# Fitting an antibody around a proline in a PepSY domain

A proline sits in a loop of the target, a PepSY domain-containing protein from Hyphomicrobium sp., and hydrophobic side chains from both chains of an antibody Fv gather around it. Every structure and outcome here is computed by modelling and comparing interfaces, with nothing measured.

Target: MPIHVSEAQAAEEAAVIAAQIRKQGFVCDRPLRAEAERERSKPNEAVWVLKCQNATYRVRLIPKRAADVERID

Starting design: VH: QVQLVESGGGVVQPGRSLRLSCAASGFTFSDYNMHWVRQTPDRGLEWVAIIQLLGGLPFYADSVKGRFTISRDNYKNTLYLQMNSLRAEDTAVYFCARRAFLATGTDAFDYWGQGTLVTVSS VL: DIQMTQSPSTLSASVGDRVTITCRASQSVSDYLAWYQQKPGKAPKLLIYKASSLYTGVPSRFSGSGSGTEFTLTISGLQPDDFVTYYCLQKKDTFTFGQGTKVEIK

This is the structural model for those sequences.
């Protein structure tokens, strides 16, 4: 289980992930939280679940390439 | 202006512990994957561990899994390596290195520290 | 684990020569391949990333090619500072370095 993170840290993480997907044309009205998804992440591919006001996304970050973004709600 | 500075190396006996630090400056530390890589004259370069960007996940080489713990403090811009149950084969120069994970930056270990020497011997 | 076999281990050449260093991966690493130069007592220095992209500030005499399982680093017109050691690195699945190629003056 993840260790408790501050509200400021959680908001900052969500903002960073949201900025990436917004550059790719995905709508995130207000990023609320983002959590790293251990089961799907690999050393070279970080997977995050981003909760926005309008949608929830699974975001797979690939080095120097567009993120693989999937709406999951 | 990017700078990575390792510290904490030294001579220790087998079975003991040592903690390495890497102070980072000149870039947005939390946006980068951070790595430890070690080197010996006879085995060359060997990747040791990664801690992913933000408060992301750690991953380890099999040779150190269960003994070493990588961590980061994004407030202090510092990367750590806790090395427990040290063995003679852990003797190496340890480098910290960064790698961009977002769509910007270079897809490589583009900046490395100077390295810190760890010697594990009786 | 993906194994990286680098050849040759040692290469003798003269200033001005064109030399080629090869890395072979045990399975495809796509273009997740970088080349590093290392001078004695220093940290490795990035030369080539994404198999063939020249890193900023690296002289144009360095070039990389290949994808999948076979990669080459070519140095066209060796200079005195180039007689050092070179490593490839795969970053597709974990991170594996080749064993290195030392370029020595003939």
């Amino acid at each position: 289980m993840p260790i408790h993170v501050s509200e400021a840290q959680a908001a900052e993480e969500a903002a960073v992930i949201a900025a990436q997907i917004r550059k790719q044309g995905f709508v995130c009205d207000r990023p609320l939280r983002a959590e790293a998804e251990r089961e799907r992440s690999k050393p070279n591919e970080a997977v995050w679940v981003l909760k926005c006001q309008n949608a929830t996304y699974r975001v797979r970050l690939i080095p120097k390439r567009a993120a693989d973004v999937e709406r999951i709600d | 202006q990017v700078q990575l500075v390792e510290s904490g190396g030294g001579v220790v006996q087998p079975g003991r512990s040592l903690r390495l630090s890497c102070a980072a400056s000149g870039f947005t530390f939390s946006d980068y994957n951070m790595h430890w890589v070690r080197q010996t004259p006879d085995r060359g370069l060997e990747w040791v561990a990664i801690i992913q960007l933000l408060g992301g996940l750690p991953f380890y080489a099999d040779s150190v899994k269960g003994r070493f713990t990588i961590s980061r403090d994004n407030y202090k811009n510092t990367l750590y390596l806790q090395m427990n149950s040290l063995r003679a084969e852990d003797t190496a120069v340890y480098f910290c290195a960064r790698r961009a994970f977002l769509a910007t930056g270079t897809d490589a270990f583009d900046y490395w520290g100077q390295g810190t020497l760890v010697t594990v011997s009786s | 684990d993906i194994q990286m076999t680098q050849s040759p281990s040692t290469l003798s050449a003269s200033v001005g020569d064109r030399v080629t260093i090869t890395c072979r991966a045990s399975q495809s690493v796509s273009d997740y391949l970088a080349w590093y130069q290392q001078k004695p007592g220093k940290a490795p220095k990035l030369l080539i990333y994404k198999a063939s992209s020249l890193y900023t500030g690296v002289p144009s005499r360095f070039s990389g090619s290949g994808s999948g399982t076979e990669f080459t680093l070519t140095i066209s017109g060796l200079q005195p500072d180039d007689f050092v050691t070179y490593y490839c690195l795969q970053k597709k699945d974990t991170f594996t370095f080749g064993q290195g190629t030392k370029v020595e003056i003939k």

H: and L: mark the antibody's heavy and light chains, each numbered sequentially, while target residues have no prefix. The proline is P43. Nearby lie a largely hydrophobic patch around V16, W48 and L61, and a loop carrying positively charged K64 and R65. Each mutant is made from, and compared with, the working design, meaning the best so far.

## G to L at position H:56, R to L at H:99, D to R at H:107

Q: What happens to binding on introducing these changes?

A: Predicted binding drops sharply. Originally, H:G56 grazes W48, H:R99 hydrogen-bonds to N44, and H:D107 rests against P63 and K64. The mutant cannot be placed reliably. An arginine beside K64 may be repelled, though its effect is not isolated.

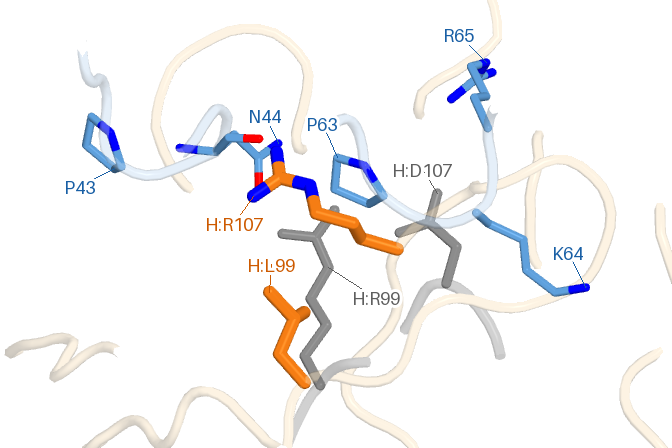
D to R at H:107 and R to L at H:99, overlaid on the earlier pose near N44, P63 and K64, with old side chains gray, new ones orange and target residues blue. Here and below, any dashes link polar atoms that lie close in one sampled model; the text goes by what most predictions agree on, which may be fewer bonds.

## Y to R at position L:32, F to R at L:95

Q: Is there any binding benefit from these arginines?

A: None: they are a large predicted liability. L:Y32 hydrogen-bonds to R65 and L:F95 leans on P43, but without them no dependable pose emerges. Positive charge probably suits neither spot.

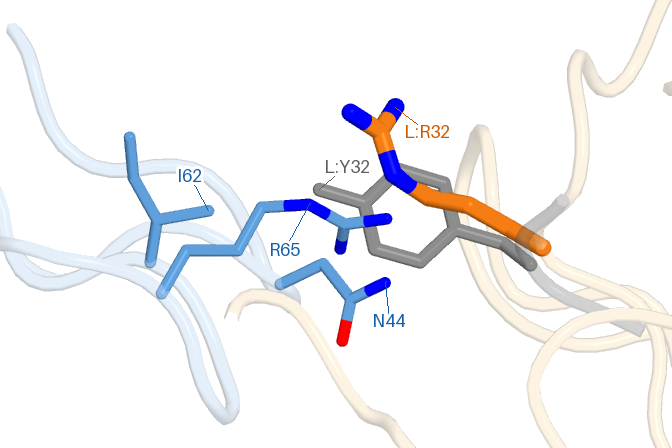
Y to R at L:32, overlaid on the earlier pose near I62 and R65.

## L to N at position H:54, A to E at H:103, T to E at H:104

Q: What happens if we go with this asparagine and these glutamates?

A: Modelled binding gets much weaker, and the pose becomes uncertain. H:L54 nestles among E13, V16, I17 and W48, where polar asparagine is plausibly a poor substitute. The glutamates replace residues that only skim the target, but may share the blame.

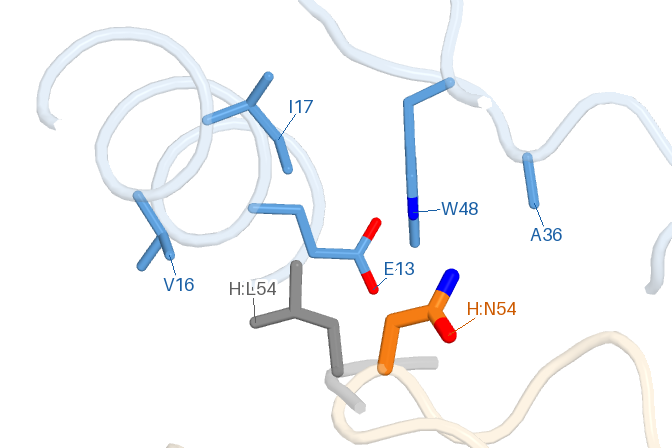
L to N at H:54, overlaid on the earlier pose near V16, I17 and W48.

## I to T at position H:50, L to R at H:53, F to W at H:59

Q: Do these changes strengthen the antibody's hold?

A: No, the predicted hold is far weaker. H:I50 and H:F59 flank P43, while H:L53 touches L61. The mutant has no trustworthy pose, perhaps because it reshapes the proline's cradle and brings charge to a hydrophobic surface.

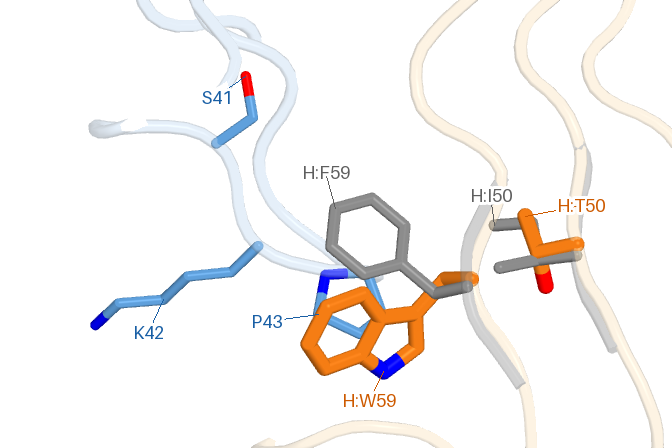
F to W at H:59 and I to T at H:50, overlaid on the earlier pose near S41, K42 and P43.

## I to R at position H:50, G to Y at H:55

Q: Suppose we introduce these larger residues. What happens to binding?

A: Computed binding falls steeply, leaving no reliable pose. Arginine replaces a nonpolar neighbour of P43, and tyrosine may crowd the spot where the backbone of H:G55 hydrogen-bonds to E13.

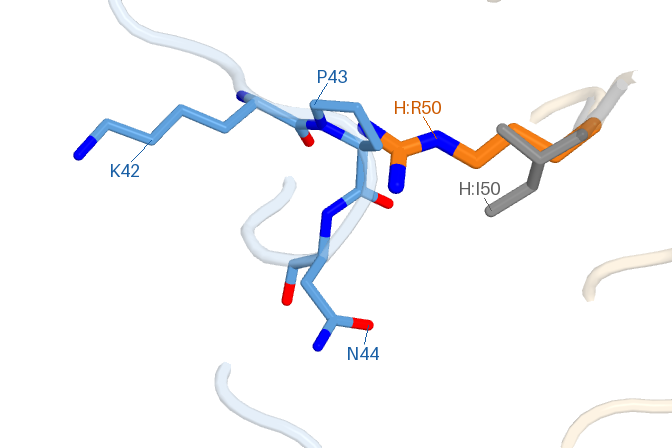
I to R at H:50, overlaid on the earlier pose near K42, P43 and N44.

## R to Q at position H:99, G to D at H:105

Q: Does this pair offer any binding benefit?

A: Yes, a predicted benefit. H:Q99 keeps the hydrogen bond to N44 but gives up packing against P63. H:D105 loses glycine's backbone bond to K64, which H:T104 now supplies. H:D107 gains a salt bridge to R65, while H:L53 leaves L61.

Both changes make this antibody loop more negative, which may suit K64 and R65. Both enter the working design.

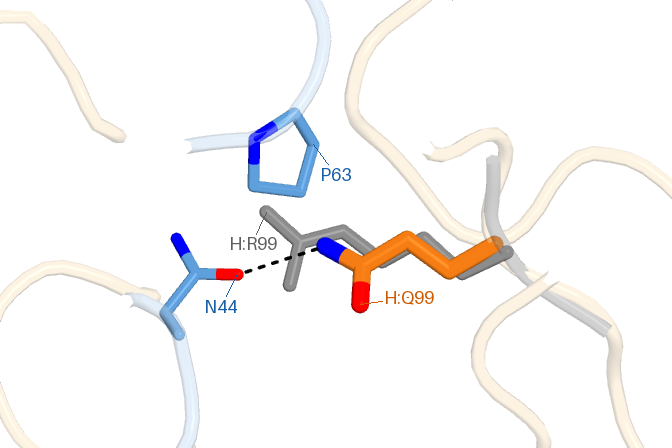
R to Q at H:99, with N44 and P63.

## L to E at position H:57, Q to R at H:99, T to S at H:104

Q: How does binding respond if we go with this set?

A: It is predicted to weaken greatly, and the model finds no convincing pose. The mutant replaces the leucine lying against A36 and R38, restores the earlier arginine near N44, and alters the residue whose backbone binds K64. Lost hydrophobic packing and restored positive charge are both plausible causes.

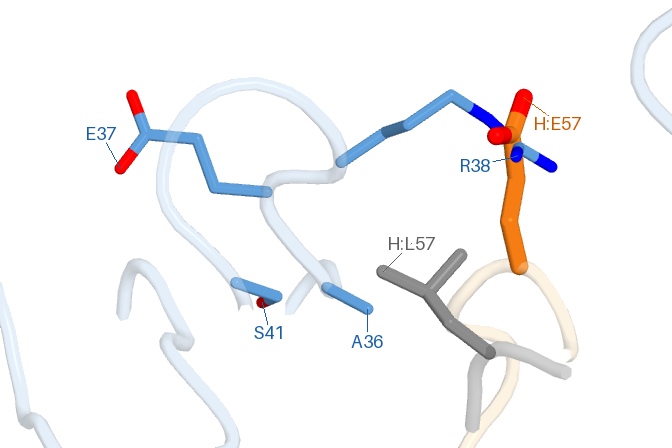
L to E at H:57, overlaid on the earlier pose near A36, E37 and R38.

## F to Y at position H:59, Y to D at L:49

Q: Does this pair tighten the grip on the target?

A: No, modelled binding gets weaker. H:Y59 keeps phenylalanine's packing and adds a hydrogen bond to the S41 backbone. However, L:D49 loses tyrosine's contact with K64, and the links from H:T104 to K64 and H:D107 to R65 disappear. Those losses seem to outweigh the new bond.

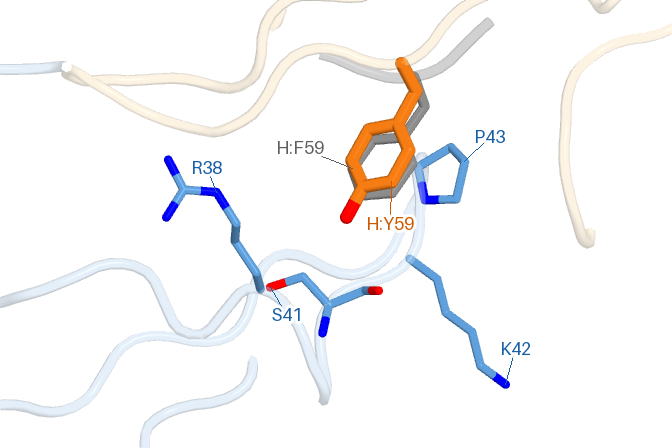
F to Y at H:59, with S41, K42 and P43.

## L to I at position H:53, T to V at H:106

Q: If we introduce isoleucine and valine here, what happens to binding?

A: Predicted binding decreases drastically, with no credible pose. In the working design, H:L53 only brushes A46 and W48, and H:T106 hardly reaches K64. The contacts do not explain so large a loss.

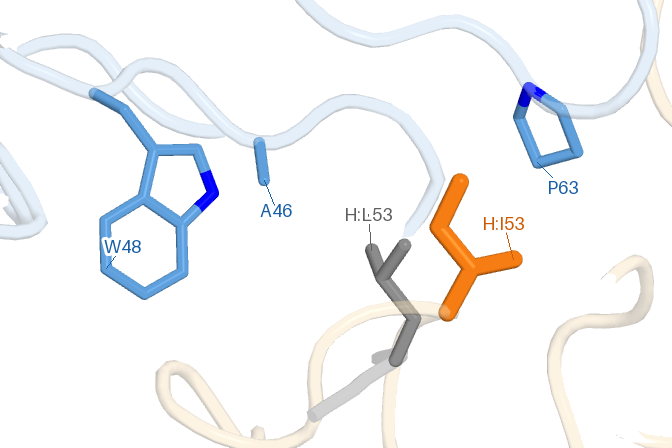
L to I at H:53, with A46, W48 and P63.

## D to L at position H:31, K to L at L:91, D to G at L:93

Q: Is any binding gained from this trio?

A: Yes, the model predicts a gain. H:L31 settles against V16, which aspartate only grazed. L:L91 retains the backbone hydrogen bond to N44, and L:G93 adds a backbone-to-backbone bond there, perhaps helped by glycine's flexibility.

Elsewhere, H:W47 meets P43 and the H:P58 backbone bonds to R38, while H:L54 leaves I17 and L:Y49 leaves K64. All three changes carry forward, with their individual contributions unknown.

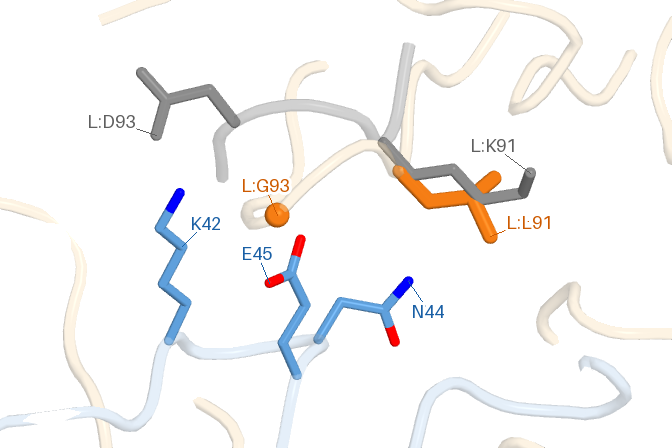
D to G at L:93 and K to L at L:91, with K42, N44 and E45.

## P to L at position H:58, D to L at H:105, Y to G at L:32

Q: What becomes of binding with these leucines and this glycine?

A: It is expected to get much weaker. H:L58 preserves the backbone bond to R38, and H:L105 loses only a faint touch on K64. L:G32 gives up tyrosine's packing against I62 and R65 and its hydrogen bond to R65. H:D107 also loses its salt bridge, suggesting that much of the damage centres on R65.

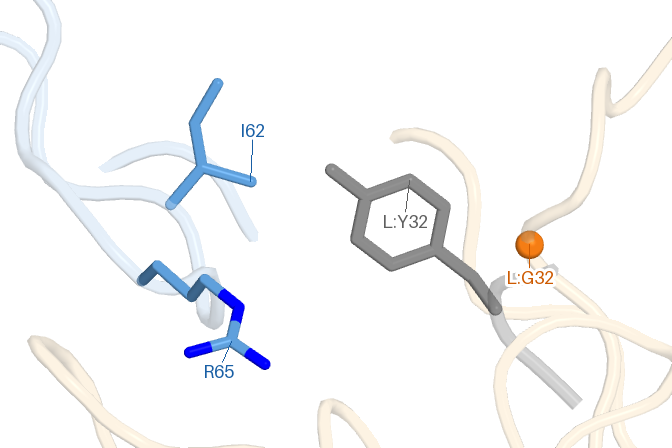
Y to G at L:32, with I62 and R65.

## T to S at position H:104, D to H at H:107

Q: Do serine and histidine strengthen the hold?

A: No, predicted binding stays roughly where it was. H:S104, like the threonine by this stage, scarcely touches the target. H:H107 still meets K64 but lacks the salt bridge to R65, and L:D31 switches its own bridge from R65 to K64. Gains and losses appear to cancel, and the working design is unchanged.

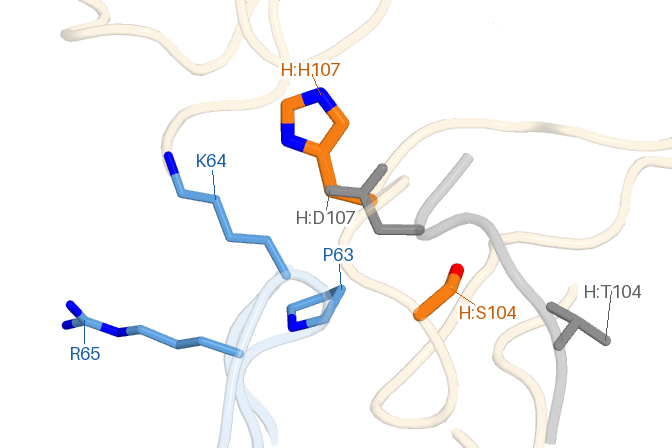
D to H at H:107 and T to S at H:104, with P63, K64 and R65.

## N to S at position H:33, T to S at H:104

Q: What happens if we go with two serines?

A: Computed binding improves. H:S33 drops asparagine's faint contacts with N44 and P63, while the H:S104 backbone now hydrogen-bonds to K64. H:F101 gains packing against N44 and A46, and H:L102 against L61.

The smaller residue at H:33 may let the neighbouring loop settle, although neither serine is tested alone. Both join the working design.

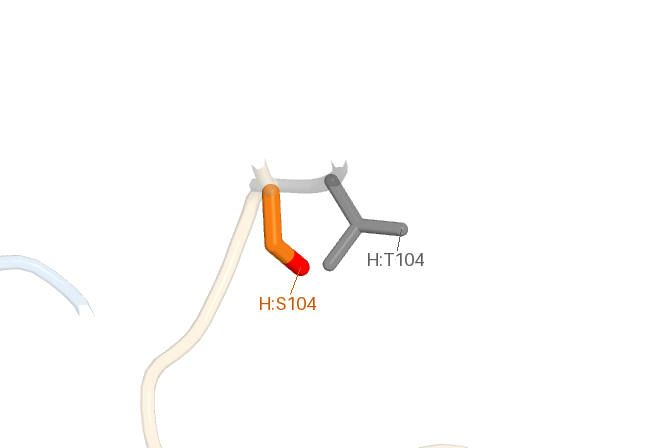
T to S at H:104, with no target residue close enough to draw.

## I to W at position H:50, G to L at H:55, L to R at L:91

Q: What does introducing these bulkier residues do to binding?

A: Predicted binding decreases sharply, and no reliable pose remains. H:I50 borders P43, while the backbones of H:G55 and L:L91 bond to E13 and N44 respectively. These close approaches may leave little room for added bulk.

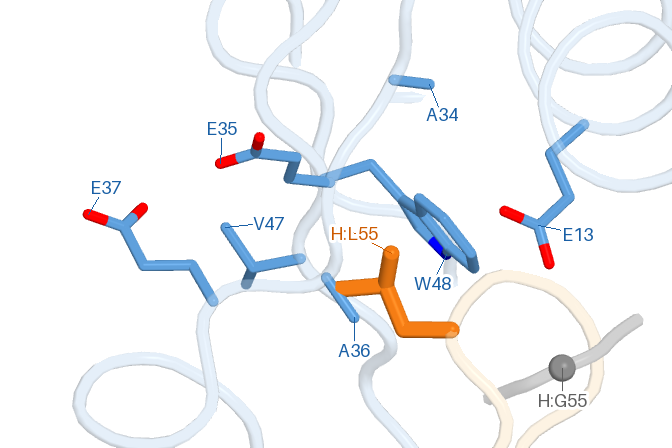
G to L at H:55, overlaid on the earlier pose near E13, A36 and W48.

## L to F at position H:57, L to Y at H:102

Q: Is there any binding benefit from these aromatic rings?

A: None: they are a predicted liability. H:F57 keeps A36 and R38 and also reaches E37, but H:Y102 retains Q20 while losing L61. H:F101 shifts from N44 to I62. Leucine may simply fit better at one or both positions.

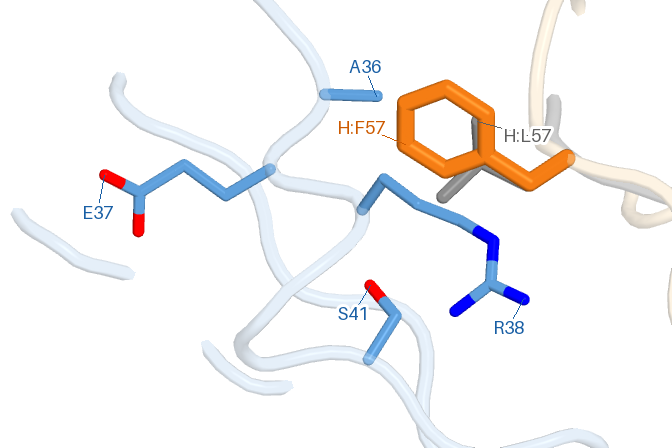
L to F at H:57, with A36, E37 and R38.

## What this target wants from a binder

The best design is the mutant with serines at H:33 and H:104, which also inherits H:L31, H:Q99, H:D105, L:L91 and L:G93. Its interface is modelled with confidence, and its predicted binding is far better than the starting design's.

Final design: VH: QVQLVESGGGVVQPGRSLRLSCAASGFTFSLYSMHWVRQTPDRGLEWVAIIQLLGGLPFYADSVKGRFTISRDNYKNTLYLQMNSLRAEDTAVYFCARQAFLASDTDAFDYWGQGTLVTVSS VL: DIQMTQSPSTLSASVGDRVTITCRASQSVSDYLAWYQQKPGKAPKLLIYKASSLYTGVPSRFSGSGSGTEFTLTISGLQPDDFVTYYCLQLKGTFTFGQGTKVEIK

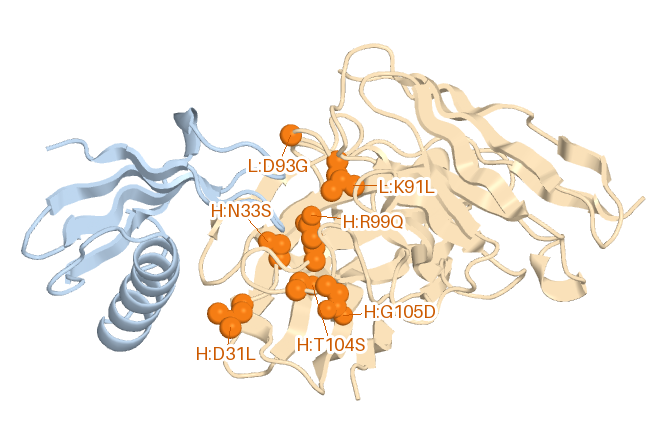
The final complex, with the target pale blue, the binder pale orange and side chains that differ from the start as orange spheres.

The predictions favor a hydrophobic cradle for P43, built from H:W47, H:I50, H:F59 and L:F95. Around it, neutral H:Q52 hydrogen-bonds to the target backbone, while H:Q99 and the backbones at L:91 and L:93 hold N44. Leucines at H:31, H:54, H:57 and H:102, together with H:F101, cover the surface around V16, A36, W48 and L61. R65 is best served by tyrosine at L:32 and nearby aspartates at L:31 and H:107, although the latter appears replaceable.

Because the changes come in groups, the cautions are inferences. The predictions favor keeping H:33 small and H:55 a glycine, and preserving the tyrosines at L:32 and L:49. They argue against extra bulk at H:50, polar or charged replacements in the hydrophobic contacts, and added arginines near K64 and R65.